Designing a minibinder against ubiquitin-conjugating enzyme E2 C

A phenylalanine sits on a strand of ubiquitin-conjugating enzyme E2 C, beside a methionine-rich helix, at the site covered by this 71-residue minibinder. All structures and binding outcomes here are a model's predictions, not measurements.

Target: MASQNVDPLAQDESSKSGDEQRRVDTGRHSVTKRLQQELMTLMMGGEKGISAFPDGDNLFRWIGTIQGPVGTVYENLTYRLRLEFPSTYPYEGPQVRFETPCFHPNVDVQGNICLDILKEKWTALLDVRTVLISIQSLLAEPNVSSPLNGYAAEIWSNQELYKKVLLDKYEKYAKDVKS

Starting binder: MSFKELMKKVIKLVANNKTEEAEKLIDEDPDPITRSQAKFLLSQLEIMKDQGYDIPEIVIRILEELEKEKQ

Predicted starting complex, target first:
């Protein structure tokens, strides 16, 4: 019984040590693998009118885009969003903000979004695609009863006025970015 | 060529600023479903570039790695 060599199961010891290392790596690999799979889905067969991709080499920070829904005052407008994923994703949802200024009852001047699936209704079954589709739907159907932008909520019922205000703010931003 | 092989080529061509070559490659594929899917991918890569981003190497590598695992 050569005790130091008796680790016959621990020659598998490097494999035991490797198992613990693999478990730690598997945990981070699992979150990373999830985000990689979501990227593949979005790039290969996602929804028309939304897109998302990593910001450079940071897999935990993405750029999203949403086209305004057809038949709404947002038609033909495009919005850029920033998504930031916590290390606990998908058990905690991403932080999502508009980078393109968005005049909307449920969006504040910092681009923060009041949407239940980004907060208390987040579940691990949601994903980036569903988040972006839900925000796109929010553009079409605001919750005017608990607004982040009181003026937008106030004038929502007057769609002609709302559209004029919306386009003025959007075109000012677009002019500033296009240089 | 297979759908996966076409997609890999399109990604690499667009990453190297050869979008016209990617469009030609797509248009030459005989399967209309494959052409439609590849045009969707191309539109997504163009959105990325329109936002001021080159296609990062990590995106290319991830897409290539996930394609291998699906085979």
């Amino acid at each position: 019984m050569a005790s130091q060599n008796v680790d016959p199961l621990a020659q598998d010891e490097s494999s035991k040590s490797g198992d613990e290392q693999r478990r730690v790596d598997t945990g981070r690999h699992s979150v990373t693998k999830r985000l990689q799979q979501e990227l593949m889905t979005l790039m290969m067969g996602g929804e028309k009118g939304i897109s998302a991709f990593p910001d450079g080499d940071n897999l935990f920070r993405w750029i999203g885009t949403i086209q305004g829904p057809v038949g709404t005052v947002y038609e033909n407008l495009t919005y850029r969003l920033r998504l930031e994923f916590p290390s606990t994703y998908p058990y905690e949802g991403p932080q999502v903000r508009f980078e393109t200024p968005c005049f909307h009852p449920n969006v504040d001047v910092q681009g923060n979004i009041c949407l239940d699936i980004l907060k208390e209704k987040w579940t691990a079954l949601l994903d980036v695609r569903t988040v972006l589709i839900s925000i796109q739907s929010l553009l079409a159907e605001p919750n005017v009863s608990s607004p982040l932008n009181g003026y937008a909520a106030e004038i929502w019922s007057n769609q002609e006025l709302y559209k004029k205000v919306l386009l003025d703010k959007y075109e000012k931003y677009a002019k500033d970015v296009k240089s | 060529m297979s759908f996966k092989e076409l997609m890999k080529k399109v990604i690499k061509l667009v990453a190297n600023n050869k979008t016209e070559e990617a469009e030609k490659l797509i248009d030459e594929d005989p399967d209309p479903i494959t052409r439609s899917q590849a045009k969707f991918l191309l539109s997504q890569l163009e959105i990325m570039k329109d936002q001021g981003y080159d296609i990062p190497e990590i995106v290319i590598r991830i897409l290539e790695e996930l394609e291998k695992e699906k085979q």

That phenylalanine, the target's Phe53, initially meets binder helix 3 and the following loop, while helices 1, 3 and 4 cover the target's Met40, Met43 and Met44. Each round makes swaps in the parent, the best binder so far, and is judged against it.

What would you expect from Leu63→Ile/Glu69→Tyr in binder helix 4? Expect weaker binding, so the parent stays. Leu63 rests on the target's Met40, and Glu69 grazes its Lys33. Removing a negative charge near that lysine may hurt, but the variant cannot be placed reliably and neither swap is tested alone.

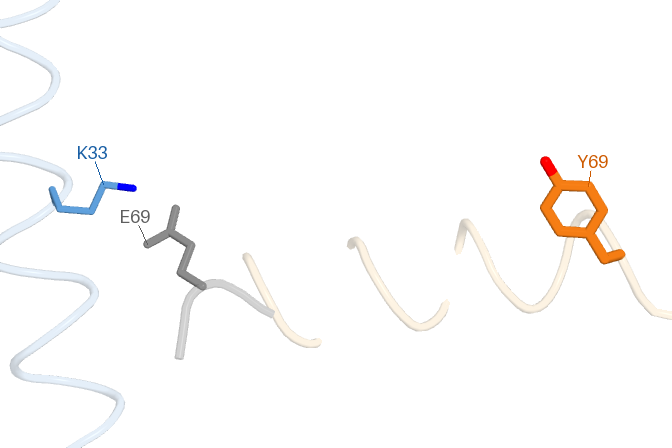
Glu69→Tyr overlaid on the parent's pose near target Lys33, with the old side chain gray, the new one orange and the target's residue blue. Dashes in these pictures mark polar contacts in a single prediction; a bond that most other predictions lack is treated as absent in the text.

What does Gln51→Arg/Leu66→Thr, in helices 3 and 4, do to binding? It is predicted to weaken it and is dropped. Gln51 hydrogen-bonds to target Arg80, and Leu66 covers target Met40. The new pose is uncertain, but repulsion between arginines and lost hydrophobic cover are both plausible causes.

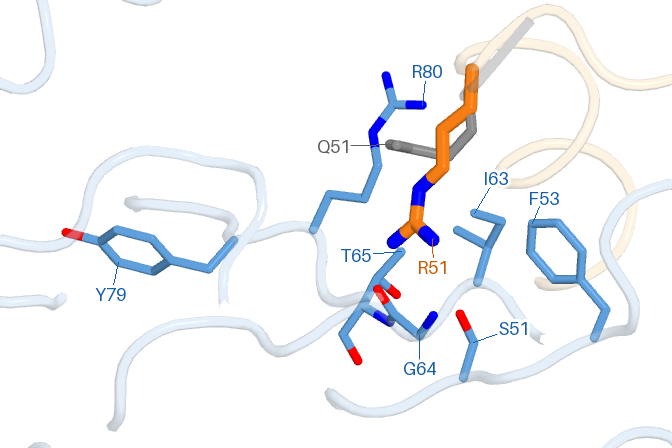
Gln51→Arg overlaid on the parent's pose, near target Phe53, Thr65 and Arg80.

Does Phe40→Trp/Ile62→Val, in helices 3 and 4, loosen the binder's hold? No, the predicted hold becomes firmer, and both swaps are kept. Like phenylalanine, tryptophan lies along the target's Met44 to Glu47, but it trades Met43 for Lys48 and hydrogen-bonds to the backbone of target Leu42. Val62 retains target Gln36 and adds Leu39 and Met40. Either swap could be responsible.

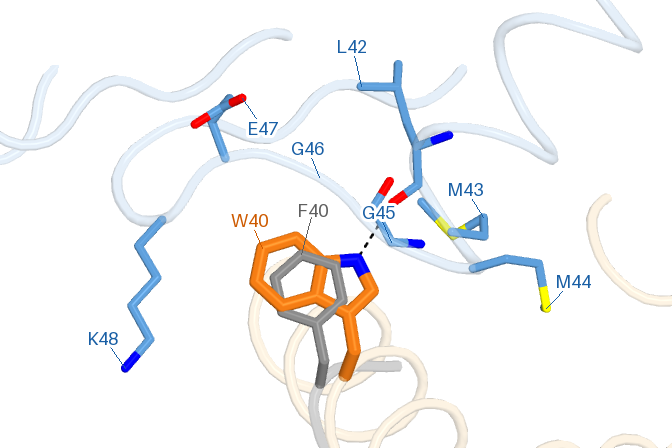
Phe40→Trp beside the target's Leu42 to Lys48.

True or false: Gln44→Pro/Ile55→Asp, in helix 3 and the next loop, binds about as well as the parent? False; predicted binding is far worse. Gln44 touches target Met43, and Ile55 touches target Phe53. No dependable pose emerges, but proline may distort the helix, and aspartate is a poor partner for an aromatic face.

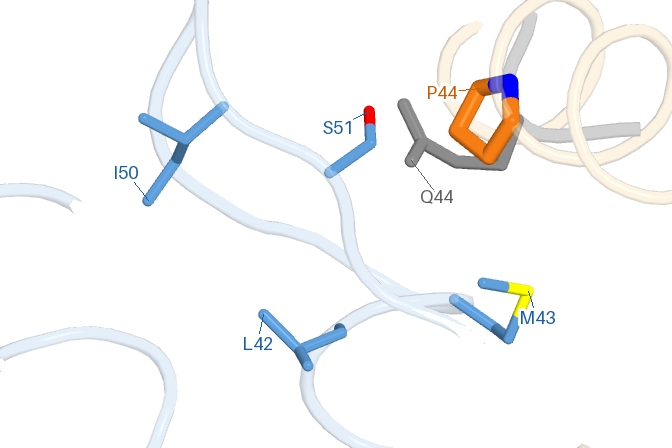
Gln44→Pro overlaid on the parent's pose, near target Leu42, Met43 and Ser51.

What would you expect from Ile58→Gly in helix 4? Expect far weaker binding. Isoleucine leans on the target's loop at Pro54 and Asp57. The variant has no trustworthy pose, but glycine presumably forfeits that packing and may loosen the helix.

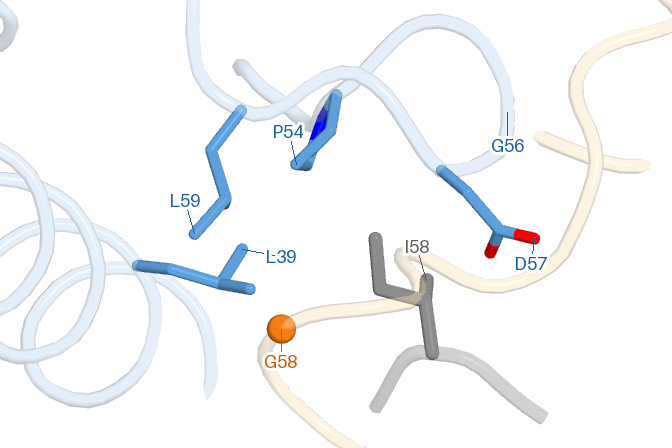
Ile58→Gly overlaid on the parent's pose, near target Pro54, Asp57 and Leu59.

What does Trp40→Asn in helix 3 do? It strengthens predicted binding and is kept. Asparagine gives up tryptophan's hydrogen bond and touches only target Gly46. Some other helix 3 contacts go too, but binder Lys4 and Met7 gain target Met40, and Met7 also gains target Met43. Less bulk here may let helix 1 settle onto the methionines.

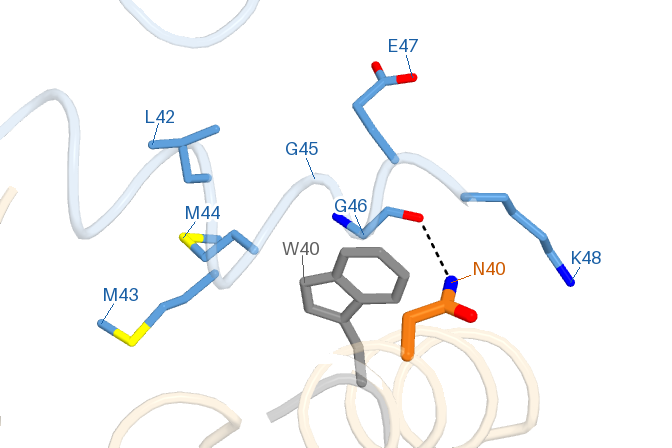
Trp40→Asn beside the target's Leu42 to Lys48.

Does Gln44→Lys in helix 3 reduce the hold? No, the modelled hold tightens, and lysine is carried forward. Glutamine now hydrogen-bonds to the backbone of target Leu42. Lysine keeps that bond and adds one to the backbone of target Gly45, though it leaves Phe53. Its long, amine-tipped chain probably suits these carbonyl oxygens.

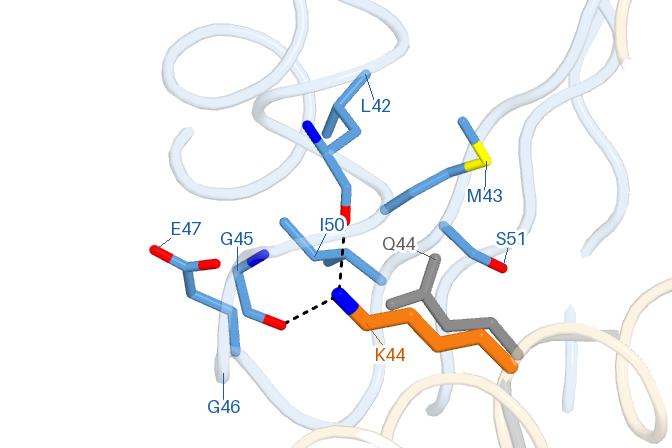
Gln44→Lys near target Leu42, Gly45 and Ser51.

True or false: Met7→Phe/Gln37→Leu/Ile47→Tyr, in helices 1 and 3, roughly matches the parent? True, as predicted binding goes, so the parent stays. Phe7 adds target Met40, Leu37 settles on target Met44, and Tyr47 leaves target Thr65 while hydrogen-bonding to Gln67. Binder Glu65 loses its bond to target Gln36, so gains and losses may cancel.

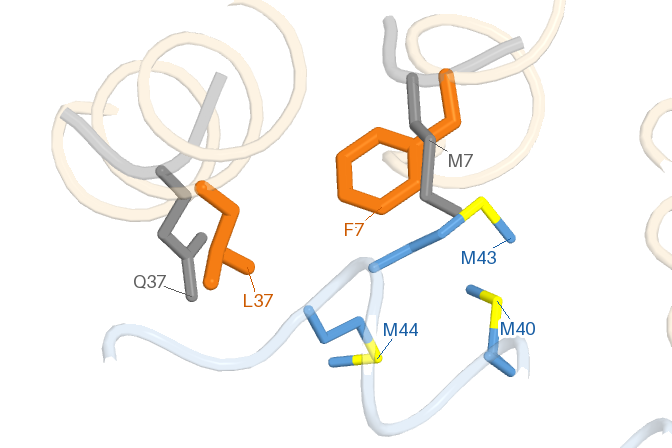
Met7→Phe/Gln37→Leu against target Met40, Met43 and Met44.

What would you expect from Ile47→His alone, in helix 3? Expect weaker binding. Isoleucine lies against target Thr65 and Gln67, whereas histidine hydrogen-bonds to Gln67 and trades Thr65 for Thr78. A polar bond apparently does not repay the loss of isoleucine's nonpolar fit.

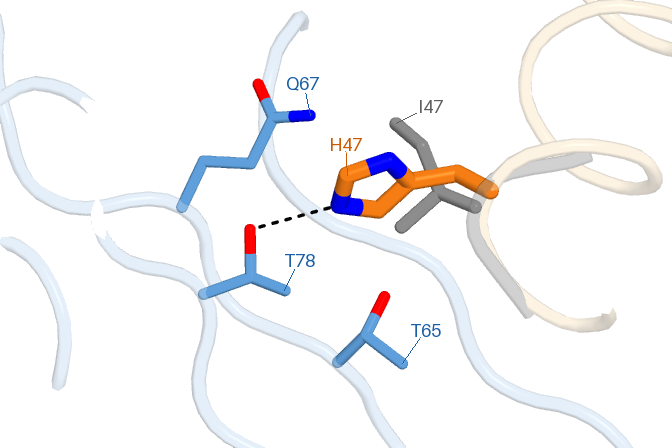
Ile47→His near target Thr65, Gln67 and Thr78.

What does Phe3→Tyr/Asn40→Gln/Leu45→Gly, in helices 1 and 3, do? It greatly weakens predicted binding. Gln40 sits closer on target Gly46, but Tyr3 only skims target Met44, where phenylalanine packs, and Gly45 abandons target Phe53. Lost hydrophobic contact is a likely cause, though no single swap can be blamed.

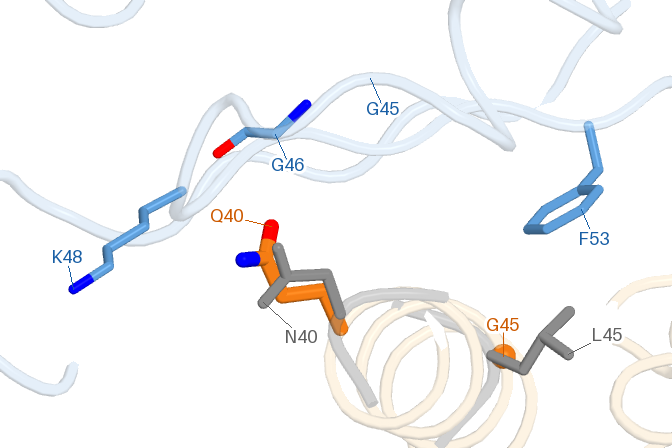
Asn40→Gln/Leu45→Gly near target Gly46, Lys48 and Phe53.

Does Met48→His in helix 3 loosen the hold? No, the computed hold is about the same, and the parent stays. Histidine keeps target Phe53 and Ile63 but loses Ser51 and Thr65. A new contact between binder Lys44 and target Phe53 may help compensate.

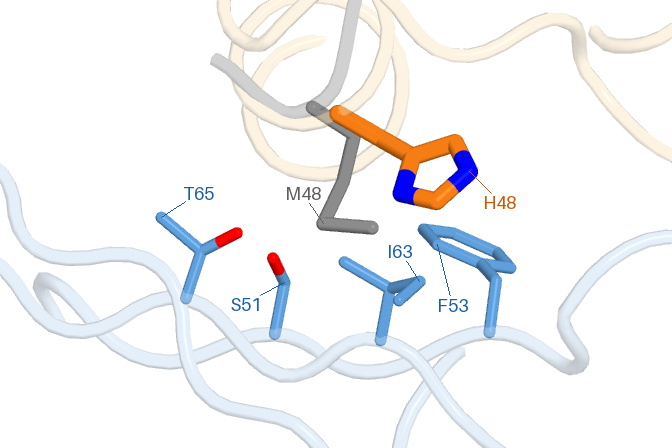
Met48→His among target Ser51, Phe53, Ile63 and Thr65.

True or false: Ser43→Gly/Met48→His/Leu63→Ile, in helices 3 and 4, binds about as well as the parent? False; predicted binding is far better, and all three swaps are kept. Binder position 43 has no stable target contact either way, and position 63 still covers target Met40 and Met43. His48 meets target Phe53 and Ile63, while binder Lys44 gains Phe53 and binder Gln51 rearranges its hydrogen bonding to target Arg80. Much the same happens with histidine alone, so the contacts do not explain the gain.

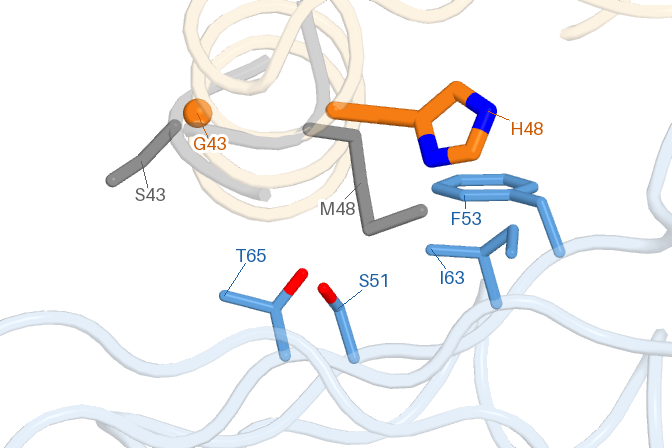
Ser43→Gly/Met48→His with target Ser51, Phe53, Ile63 and Thr65.

What would you expect from Val59→Leu/Leu66→Ala in helix 4? Expect roughly unchanged binding, leaving the parent in place. Leu59 reaches beyond target Met43 to Leu39 and Phe53, while Ala66 loses target Gln36 and Gln37 and only brushes Met40. The two effects may offset each other.

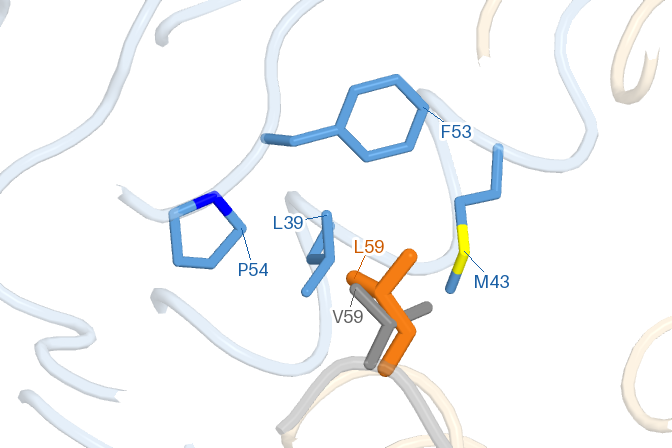
Val59→Leu near target Leu39, Met43 and Phe53.

What does Leu45→Tyr/Tyr53→Lys, in helix 3 and the next loop, do? It sharply weakens predicted binding. Position 45 still touches target Phe53, but Lys53 loses tyrosine's hydrogen bond to target Glu99 and brings positive charge near target Arg80 and Arg82. Repulsion is plausible, although the bulkier Tyr45 may contribute.

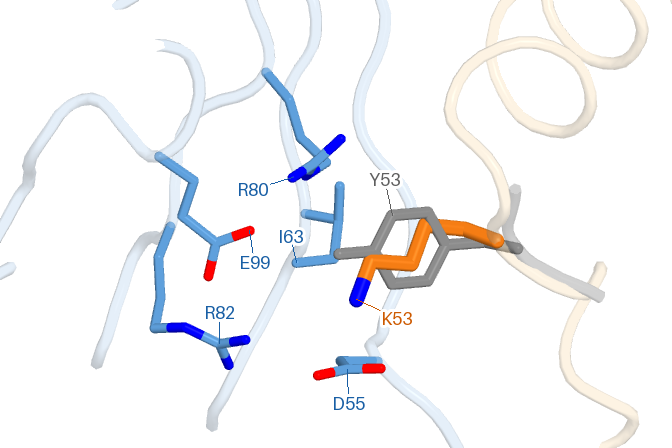
Tyr53→Lys near target Arg80, Arg82 and Glu99.

Does Gln51→Trp/Glu65→Leu, in helices 3 and 4, reduce the hold? No, the predicted hold is about level, and neither swap is kept. Tryptophan spreads over target Thr78 to Arg80 and hydrogen-bonds to Thr65 instead of Arg80, while binder Tyr53 loses its bond to target Glu99. This looks like an even exchange. Position 65 hardly reaches target Gln36 either way.

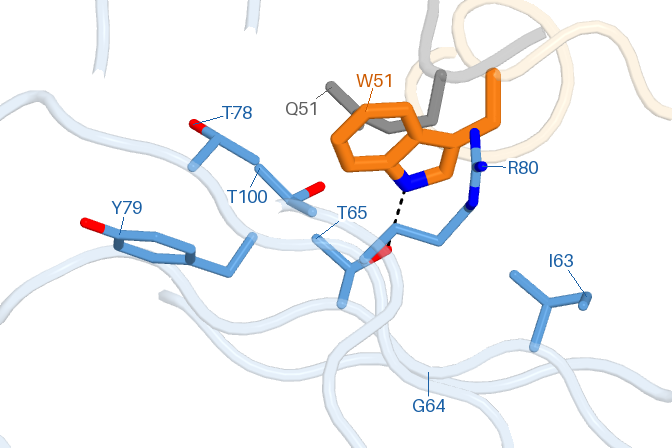
Gln51→Trp near target Thr65, Thr78, Tyr79 and Arg80.

True or false: Ile11→Thr/Glu57→Met, in helices 1 and 4, matches the parent? False; predicted binding is worse. Before and after, binder position 11 only grazes target Met43, and position 57 only grazes target Asp57. Binder Ile63 loses contact with target Met43, hinting at an indirect effect on how the helices sit.

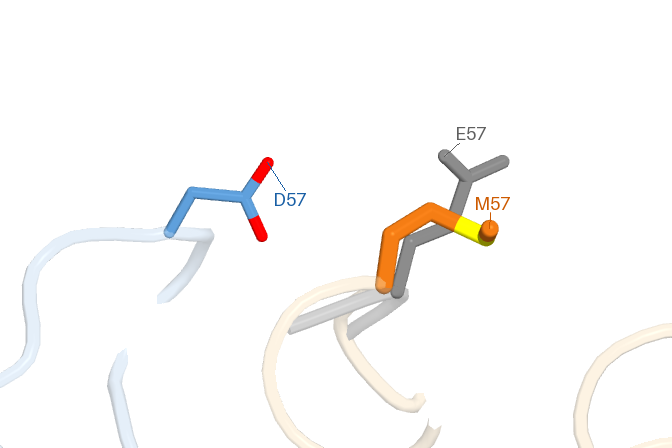
Glu57→Met beside target Asp57.

The best design comes from round 12 and is predicted to bind far better than the start. It carries Phe40→Asn/Ser43→Gly/Gln44→Lys/Met48→His/Ile62→Val/Leu63→Ile.

Final binder: MSFKELMKKVIKLVANNKTEEAEKLIDEDPDPITRSQAKNLLGKLEIHKDQGYDIPEIVIRVIEELEKEKQ

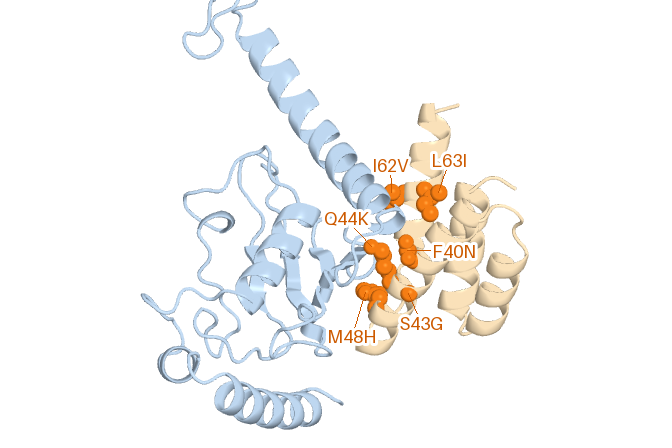
The final complex, with the target pale blue, the binder pale orange and side chains that differ from the start as orange spheres.

The predictions favor nonpolar cover for the target's methionine-rich helix, supplied by binder Phe3, Met7, Leu41, Val59, Val62, Ile63 and Leu66. They also favor hydrophobic side chains at binder position 45 against target Phe53, at 47 against target Thr65, and at 58 against the target's Pro54 loop. Methionine or histidine can serve at binder position 48.

Around that core, the favored binder has a small Asn40 and a Lys44 that reaches target backbone carbonyls. Its Gln51 and Tyr53 hydrogen-bond to target Arg80 and Glu99, and its Arg61 and Glu69 form salt bridges with target Asp57 and Lys33. Single swaps argue against glycine at binder position 58 and histidine at 47. Combined swaps suggest, less certainly, avoiding proline at 44, glycine at 45, aspartate at 55, and positive charge at 51 or 53, beside the target's arginines.